The target is proteasome assembly chaperone 4 from Anthozoa, and the binder is a minibinder of 76 residues.

Target sequence: MENERQSNGETALSINGKVPVPAECKFTLHTFSDTLLDQKVHFQILKMTDSLYVWIGTSPEMDALAVAMCTKYDPVPSVVNLIGSKADLSSTTLAQRLAKKTNKQCFVSYNIPTENMLLGLVEQRINQEIKEKPQLF

Starting binder, the first parent sequence: NLLKKKKKRAKRTHKKWVKLLKKNLKLSENGEEPTEELREEIREAGETFADDARKYIRRKKKEEEEGGGEGGEEDN

In silico complex, binder last:
Amino acid sequence: MENERQSNGETALSINGKVPVPAECKFTLHTFSDTLLDQKVHFQILKMTDSLYVWIGTSPEMDALAVAMCTKYDPVPSVVNLIGSKADLSSTTLAQRLAKKTNKQCFVSYNIPTENMLLGLVEQRINQEIKEKPQLF
Amino acid sequence: NLLKKKKKRAKRTHKKWVKLLKKNLKLSENGEEPTEELREEIREAGETFADDARKYIRRKKKEEEEGGGEGGEEDN
């Protein structure tokens, strides 16, 4: 039988959750980098039980953290800023969007200065990674 | 106040976890993988923080539901 579970459409499966991923019980730590607007940006994606932690930065700093989670009461995920300035909405914005996209509780720590204007490119890059390696989200 | 205590704990456990994530970042910059020991430390600290964050978020939502938070003296 060649009906192997060659899980085609893995990106969609991860997002939609139709088929359980065998590694759902396992913690995964996915680290990668990319050059965005001539700046090297590092990403750490930690898949945990029913949640994701996403760290983004150009240096090993941790000045911001937001948490977003889907609720069954509201199509817009709830978001809370845990660390960082209320004036900087980068972490909260990204967390809310990722929680909606993944249907998971998402912790986002975005540590790139807003004047670098990278947030949109960072989000694009994360979405690409979700599409290419859905099992890691 | 209970909300303030939960926020403080979540911040503290997050800080411990961040130190471990920084170690992993340095390894990644060198093309290295974390040891199984470091990976397990990251997992444990991450789950601890996630639990603390959930408790804080739940308490915060409960106070909003009651319609009149105590007026925390959070930061501005």
């Amino acid at each position: 039988m060649e009906n192997e579970r060659q899980s085609n459409g893995e990106t969609a499966l991860s997002i939609n959750g139709k088929v359980p991923v065998p590694a759902e019980c396992k913690f995964t730590l996915h680290t990668f980098s990319d050059t965005l607007l001539d700046q090297k940006v590092h990403f750490q994606i930690l898949k945990m039980t029913d949640s994701l932690y996403v760290w983004i930065g150009t240096s090993p700093e941790m000045d911001a953290l937001a948490v977003a989670m889907c609720t069954k009461y509201d199509p817009v995920p709830s978001v809370v800023n845990l660390i960082g300035s209320k004036a900087d909405l980068s972490s909260t914005t990204l967390a809310q969007r990722l929680a909606k996209k993944t249907n998971k509780q998402c912790f986002v720590s975005y540590n790139i200065p807003t004047e670098n204007m990278l947030l949109g490119l960072v989000e694009q890059r994360i979405n690409q990674e979700i599409k290419e390696k859905p099992q890691l989200f | 106040n209970l909300l303030k205590k939960k926020k403080k704990r979540a911040k503290r456990t997050h800080k411990k976890w961040v130190k471990l994530l920084k170690k992993n970042l340095k390894l990644s910059e060198n093309g290295e993988e974390p040891t199984e020991e470091l990976r397990e430390e990251i997992r444990e600290a991450g789950e601890t923080f996630a639990d603390d964050a959930r408790k804080y978020i739940r308490r915060k939502k409960k106070e909003e539901e009651e319609g009149g938070g105590e007026g925390g003296e959070e930061d501005n």

Every structure and every binding result described here was computed, and none was measured in a laboratory.

The first round paired two swaps on the binder, p.Leu21His in helix 1 and p.Ala50Tyr in helix 2. The pair ranked worse than the parent sequence, which stayed in place. In the parent, Leu21 packed against the target's Leu46 and Tyr53 while its backbone hydrogen-bonded to Gln44, and Ala50 lay against Phe107. The variant's placement was too uncertain to read new contacts. A polar histidine probably suits the greasy Leu46 side less well than leucine, but the two swaps cannot be separated.

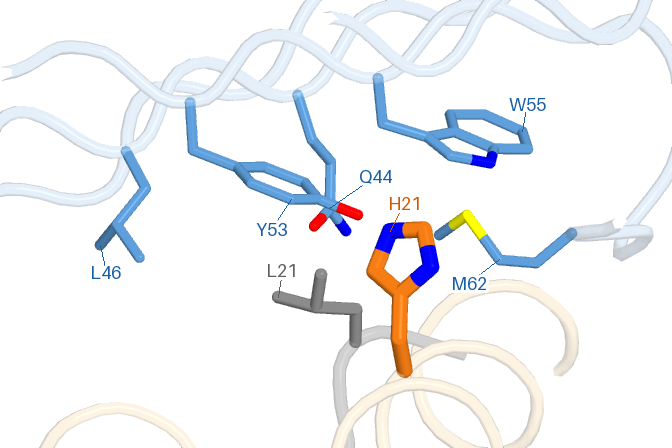
Close-up of p.Leu21His, with the old side chain in gray, the new one in orange, and target residues Gln44, Leu46, Tyr53, Trp55 and Met62 in blue. Throughout, dashed lines are the polar contacts of just the one model drawn; only those that persist from model to model count as bonds in the text.

Next came p.Pro34Glu, in the loop joining the binder's helices, together with p.Glu47Ser in helix 2. This double swap was disfavored by the calculation, and the parent sequence was kept. Pro34 had only grazed the target's Leu29, whereas Glu47 had hydrogen-bonded to Thr49. No reliable pose emerged for the variant. Serine is shorter than glutamate and carries no charge, so it may not have replaced that contact, though the loop swap could be equally to blame.

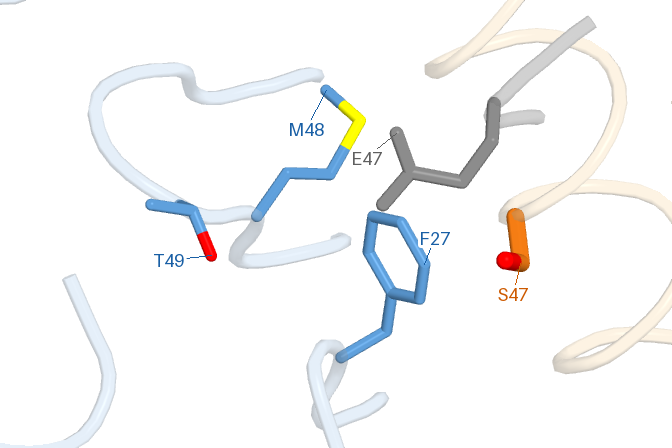
Close-up of p.Glu47Ser beside target residues Phe27, Met48 and Thr49.

The third round combined p.Arg43Trp, in helix 2, with p.Asn76Met at the binder's C-terminal end. It ranked level with the parent sequence, which was therefore retained. Arg43 had packed on the target's Phe27, and Trp43 did the same. Residue 76 had no lasting contact with the target before or after. A flat aromatic ring can plausibly cover Phe27 about as well as arginine's long side chain does.

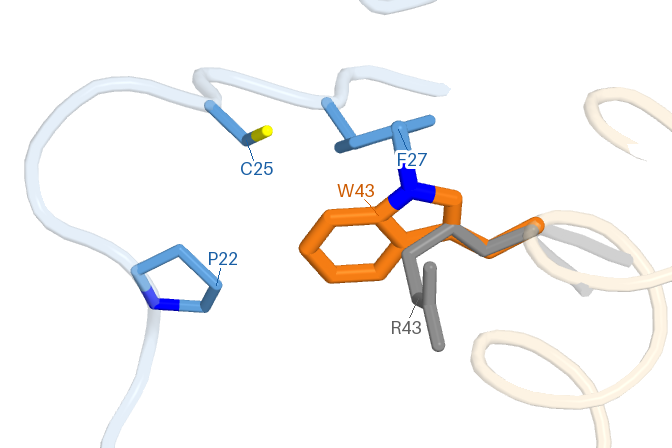
Close-up of p.Arg43Trp near target residues Pro22, Cys25 and Phe27, with the old binder laid onto the new pose.

Position 21 of helix 1 then changed alone, through p.Leu21Tyr. The variant ranked worse, so leucine remained in the parent sequence. Leu21 had been packing on the target's Leu46 and Tyr53, with its backbone bonded to Gln44. The modelled complex was again too uncertain to show what the tyrosine did. Its ring is bulkier than leucine and ends in a polar hydroxyl, and either feature may fit poorly where leucine had been snug.

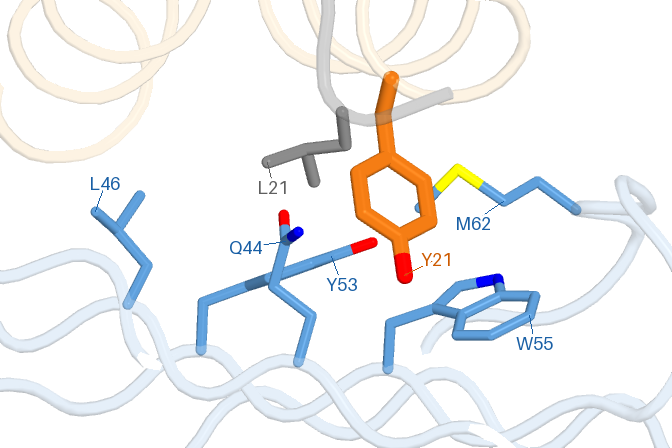
Close-up of p.Leu21Tyr with target residues Gln44, Leu46, Tyr53, Trp55 and Met62.

In the fifth round the only swap was p.Glu47Met, in helix 2. The calculation disfavored it, and the parent sequence did not change. Glu47 had hydrogen-bonded to the target's Thr49. Methionine is of similar length but has neither the charge nor the hydrogen-bonding ability of a carboxylate, which probably explains the loss. The new contacts themselves could not be read with any assurance.

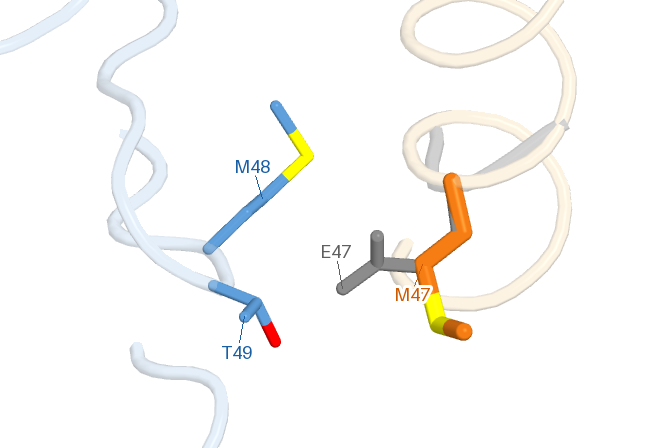
Close-up of p.Glu47Met beside target residues Met48 and Thr49, with the variant laid onto the earlier design's pose.

The sixth round replaced a small greasy residue in helix 1 with a long charged one, p.Val18Arg. It ranked better, and the arginine was carried forward in a new parent sequence. Val18 had packed on the target's Met62. Arg18 kept that packing, and its side chain added a hydrogen bond to Met62's backbone. Nearby, Leu21 also reached Met62 and Ser28 bonded to Thr31, while Lys11 lost Ile83 and His14 lost Met62. A polar side chain may simply suit this spot better than valine.

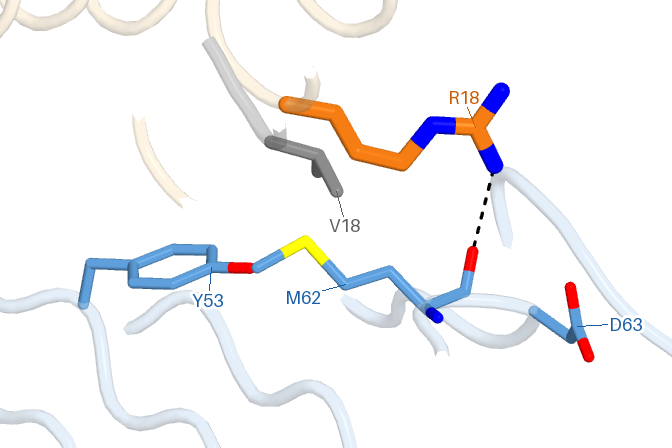
Close-up of p.Val18Arg with target residues Tyr53, Met62 and Asp63.

The same helix 1 position was then tested with p.Arg18Ser. The variant came out about even with the parent sequence, which kept its arginine. Ser18 still packed on the target's Met62 but lost the hydrogen bond to its backbone. Elsewhere, His14 gained a hydrogen bond to Tyr53 and Ser28 lost the one to Thr31. Arginine's extra bond was therefore probably not decisive by itself, and serine shares its polar character.

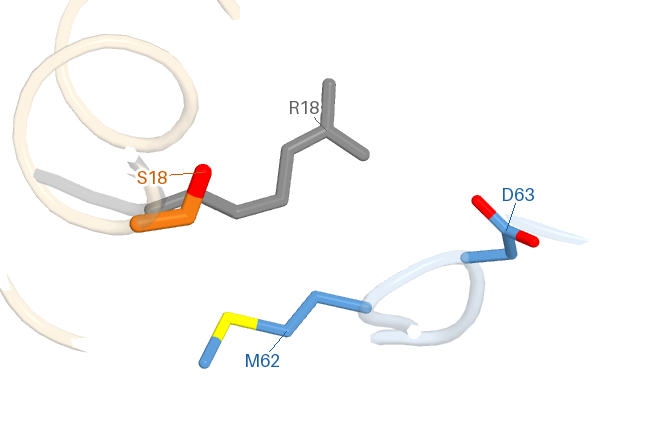
Close-up of p.Arg18Ser beside target residues Met62 and Asp63.

Round eight returned to helix 2 with p.Glu47Lys, which reverses the side chain's charge. It ranked far worse, and the parent sequence stood. Glu47 had packed on the target's Met48 and hydrogen-bonded to both the side chain and the backbone of Thr49. Lys47 made none of these contacts and lay against Phe27 instead. Trp17 also lost Met48, and Leu21 lost Leu46. The likeliest reason is that a positive charge could not take over glutamate's bonds to Thr49.

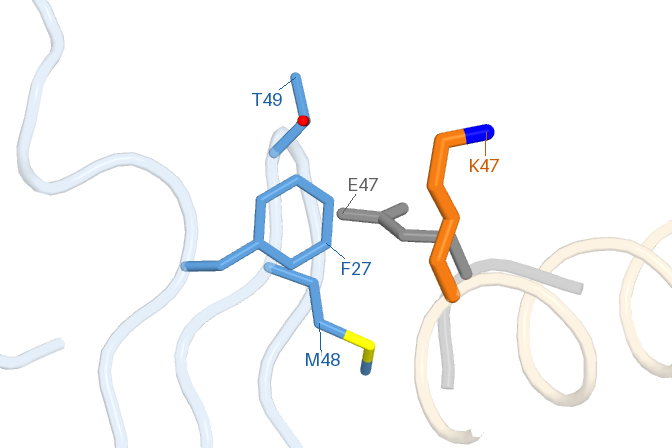
Close-up of p.Glu47Lys with target residues Phe27, Met48 and Thr49.

In the binder's connecting loop, p.Pro34Ser was tried alone. It ranked worse than the parent sequence, so the proline stayed. Both side chains made only glancing contact with the target's Leu29. The one change recorded elsewhere was the loss of Asn24's hydrogen bond to Gln44. Direct contacts explain little here. Proline does stiffen a chain more than serine, so the loop's shape may have mattered.

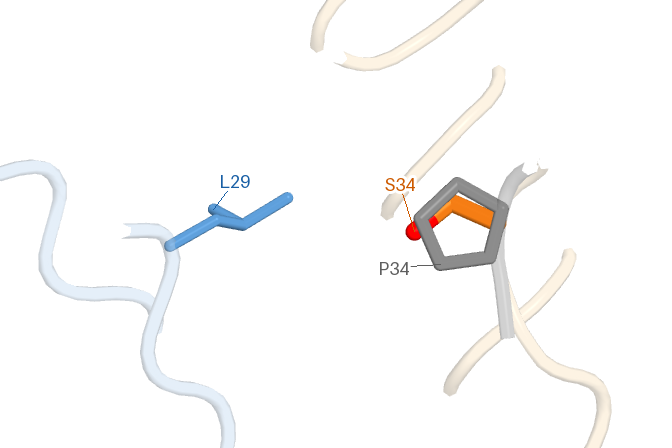
Close-up of p.Pro34Ser beside target residue Leu29.

The tenth round joined p.Glu29Gln, in helix 1, to p.Ala53Val, in helix 2. The pair was strongly favored by the calculation and became the new parent sequence. Glu29 had only skimmed the target's Pro60, while Gln29 packed on it. Ala53 had touched Phe107, and Val53 reached both Phe107 and Val67. Some contacts disappeared, including hydrogen bonds from Asn24 to Gln44 and from Ser28 to Thr31. Valine's larger greasy surface probably suits this hydrophobic patch, but the gain belongs to the pair.

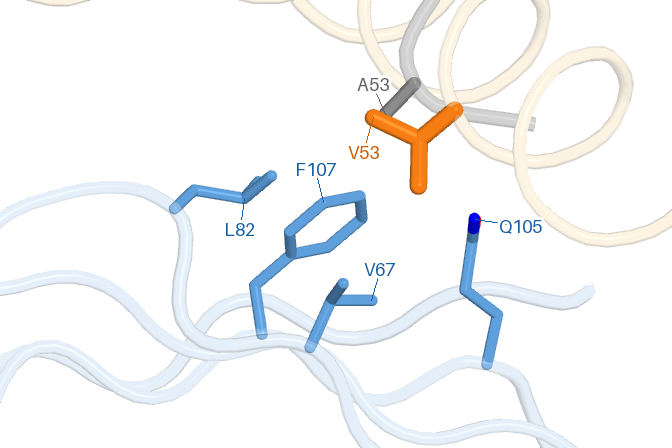
Close-up of p.Ala53Val with target residues Val67, Leu82, Gln105 and Phe107.

Next, p.Arg43His was combined with p.Val53Ala, both in helix 2. The double swap ranked far worse, and the parent sequence held. His43 still packed on the target's Phe27. Ala53 kept Phe107 but lost Val67, and Arg54 lost a hydrogen bond to Thr49's backbone. Hydrogen bonds from Asn24 to Gln44 and from Ser28 to Thr31 returned without rescuing the result. The smaller alanine may have left the greasy patch underfilled, though the histidine's share is unknown.

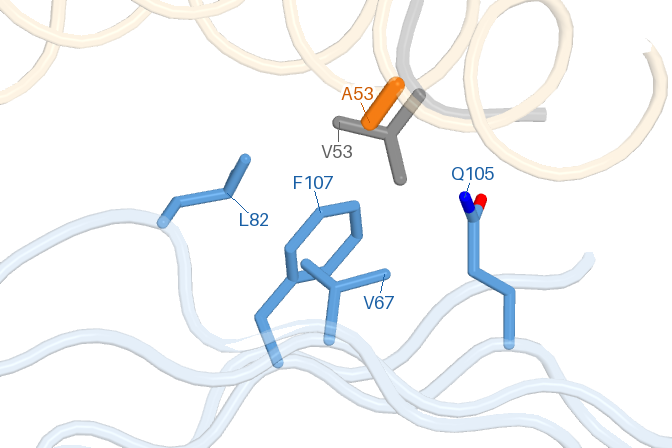
Close-up of p.Val53Ala with target residues Val67, Leu82, Gln105 and Phe107.

Two neighbors in helix 1 changed together in round twelve, p.Trp17Phe and p.Arg18Val. The pair was disfavored, leaving the parent sequence as it was. Trp17 had packed on the target's Leu46, Met48 and Tyr53, and Phe17 lost Met48. Arg18 had bonded to Met62's backbone and formed a salt bridge with Asp63, whereas Val18 only packed on Met62. Phenylalanine's smaller ring and valine's lack of charge each offer a possible reason, and the round cannot choose between them.

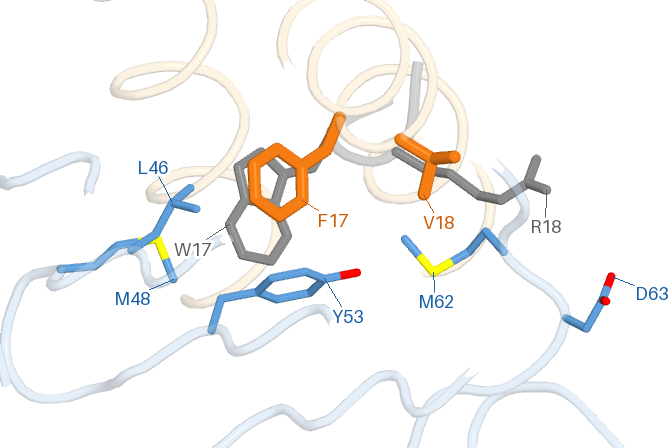
Close-up of p.Trp17Phe and p.Arg18Val with target residues Leu46, Met48, Tyr53, Met62 and Asp63.

The thirteenth round trimmed a single carbon from a helix 2 side chain, p.Ile57Val. It ranked worse, and isoleucine was kept in the parent sequence. Ile57 had packed on the target's Val67, Met69 and Val80, but Val57 held only Met69. Hydrogen bonds gained by Asn24 and Ser28 did not make up the difference. The shorter side chain probably covered too little of this greasy surface.

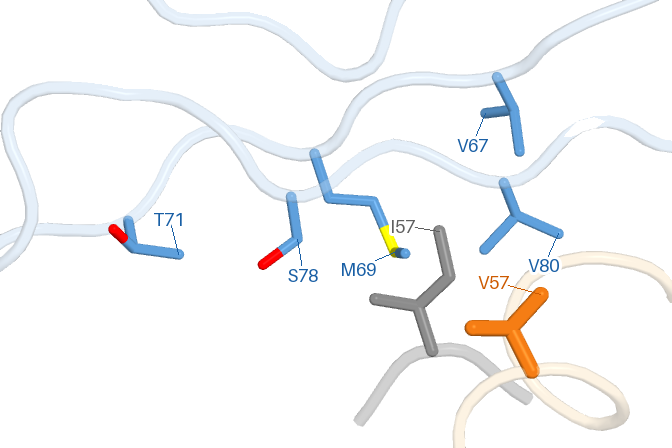
Close-up of p.Ile57Val with target residues Val67, Met69, Thr71, Ser78 and Val80.

Helix 2 was altered again through p.Glu47His. This swap ranked far worse, and the parent sequence retained its glutamate. Glu47 had packed on the target's Met48 and Thr49 and hydrogen-bonded to Thr49's side chain and backbone. His47 merely brushed both residues and made neither bond. Histidine can form hydrogen bonds, but it lacks glutamate's negative charge and differs in shape, which may be why it was no substitute.

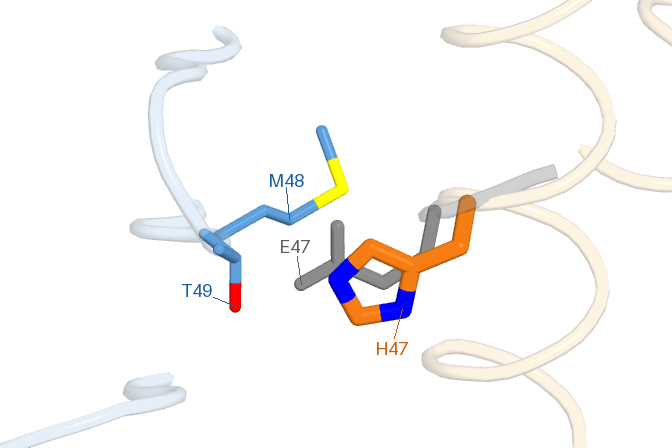
Close-up of p.Glu47His beside target residues Met48 and Thr49.

Round fifteen put an aromatic ring in place of a charge in helix 2, p.Arg58Phe. The result was practically level with the parent sequence, so arginine remained. Arg58 had made only marginal contact with the target's Met69 and Tyr73, and Phe58 had no stable contact at all. With so little at stake, a neutral outcome is unsurprising.

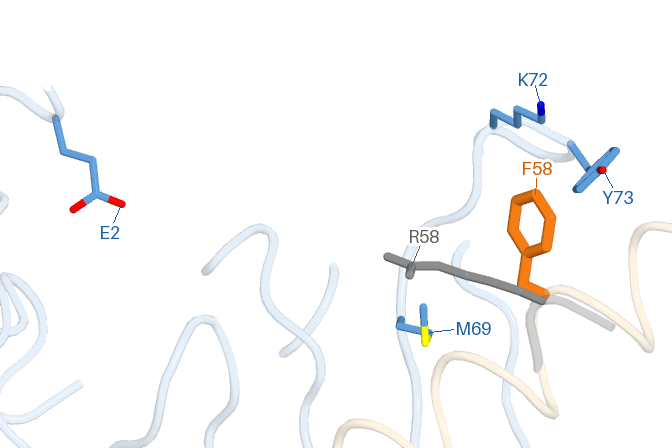
Close-up of p.Arg58Phe with target residues Glu2, Met69, Lys72 and Tyr73.

The sixteenth round paired p.Lys7Arg with p.Trp17Met, both in helix 1. It ranked better and supplied a new parent sequence. Lys7 had grazed the target's Asn81, while Arg7's side chain hydrogen-bonded to that residue's backbone. Met17 kept Tyr53 but gave up Leu46 and Met48. The whole binder also shifted in the model: His14 gained a hydrogen bond to Tyr53, and Lys11 packed on Leu82. Flexible methionine may have eased that shift, but neither swap can be credited alone.

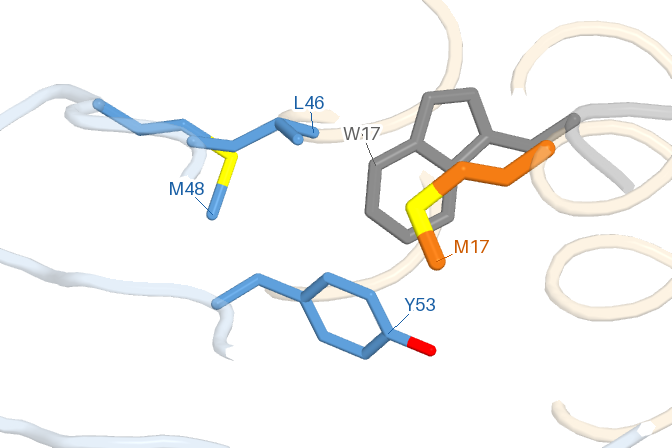
Close-up of p.Trp17Met with target residues Leu46, Met48 and Tyr53.

In the shifted pose, p.Arg18Val and p.Gln29Glu were tried together in helix 1. They ranked about equal to the parent sequence, which was not replaced. Arg18 had hydrogen-bonded to the target's Gln44, packed on Trp55 and paired with Asp63, while Val18 only skimmed Tyr53 and Trp55. Glu29 preserved Gln29's packing and hydrogen bond with His42. Arginine's polar contacts may be worth little overall, or the glutamate may have offset their loss.

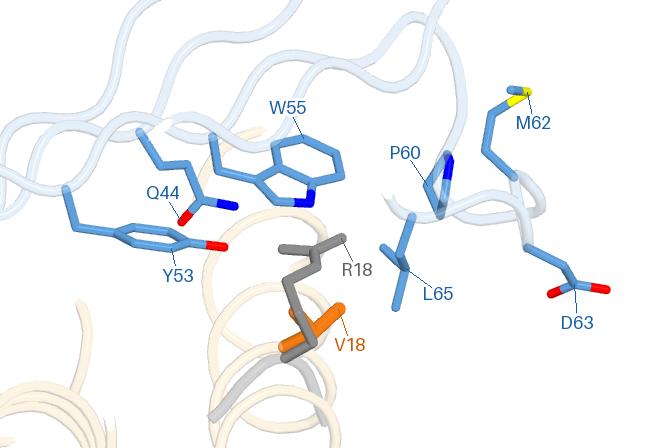
Close-up of p.Arg18Val with target residues Gln44, Tyr53, Trp55, Pro60, Met62, Asp63 and Leu65.

Round eighteen joined p.Arg18Lys, in helix 1, to p.Ala50Leu, in helix 2. The combination ranked worse, and the parent sequence was retained. Lys18 kept its positive charge but only grazed the target's Asp63 and Ala64. Leu50 held Phe107 and added Met48, yet Glu47 lost its bond to Thr49's backbone. The larger leucine may have crowded its surroundings, although the lysine could also have contributed.

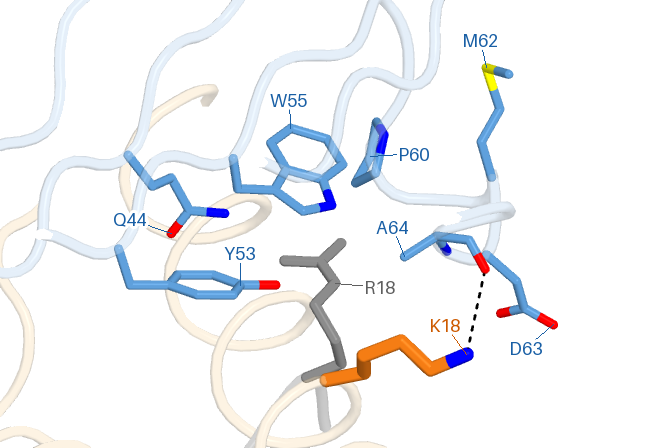
Close-up of p.Arg18Lys with target residues Gln44, Tyr53, Trp55, Pro60, Met62, Asp63 and Ala64.

Round nineteen cut back a helix 2 side chain with p.Ile42Ala. It ranked worse than the parent sequence, which kept isoleucine. Ile42 had packed on the target's Leu29 and Leu46, and Ala42 scarcely reached either. Lys11 and His14 also lost Leu82. Alanine's much smaller greasy surface is the probable reason.

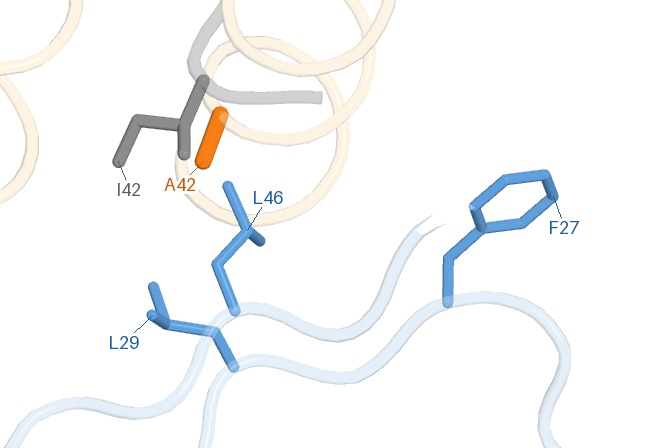
Close-up of p.Ile42Ala with target residues Phe27, Leu29 and Leu46.

The best design overall was the parent sequence set in round sixteen, which ranked far better than the starting binder. It carries p.Lys7Arg, p.Trp17Met, p.Val18Arg, p.Glu29Gln and p.Ala53Val: NLLKKKRKRAKRTHKKMRKLLKKNLKLSQNGEEPTEELREEIREAGETFADDVRKYIRRKKKEEEEGGGEGGEEDN

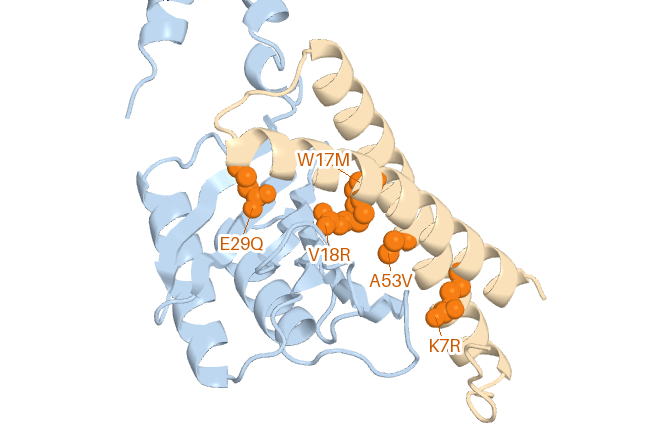
The whole final complex, with the target in pale blue, the binder in pale orange, and the side chains that differ from the start as orange spheres.

For this target, the predictions most consistently favor glutamate at binder position 47, where it meets Thr49. Serine, methionine, lysine and histidine all ranked worse there, although serine was tested only alongside a loop swap. They also favor greasy side chains of the right size in helix 2: isoleucine at 42, against Leu29 and Leu46, and isoleucine at 57, around Met69. Trimming either one was disfavored. Valine at 53 looks better than alanine against Phe107, but both tests of that idea included a second swap.

In helix 1, the predictions favor leucine at 21, beside Leu46 and Tyr53, over tyrosine and probably over histidine. At 17, methionine appeared in a better-ranked pair and phenylalanine in a worse one, so the preference is tentative. Position 18 is more forgiving: arginine improved on valine at first, yet serine later matched it, as did valine when paired with glutamate at 29. Position 29 itself remains unresolved.

Proline at 34 is worth keeping despite its slight contact, while position 58 appears free to vary. At 50, tyrosine and leucine appeared only in worse-ranked pairs, so small alanine is the cautious choice. Above all, the predictions advise against removing glutamate's negative charge near Thr49 or shrinking the greasy side chains of helix 2. They also warn against judging a swap by its number of contacts, since some better-ranked designs lost several.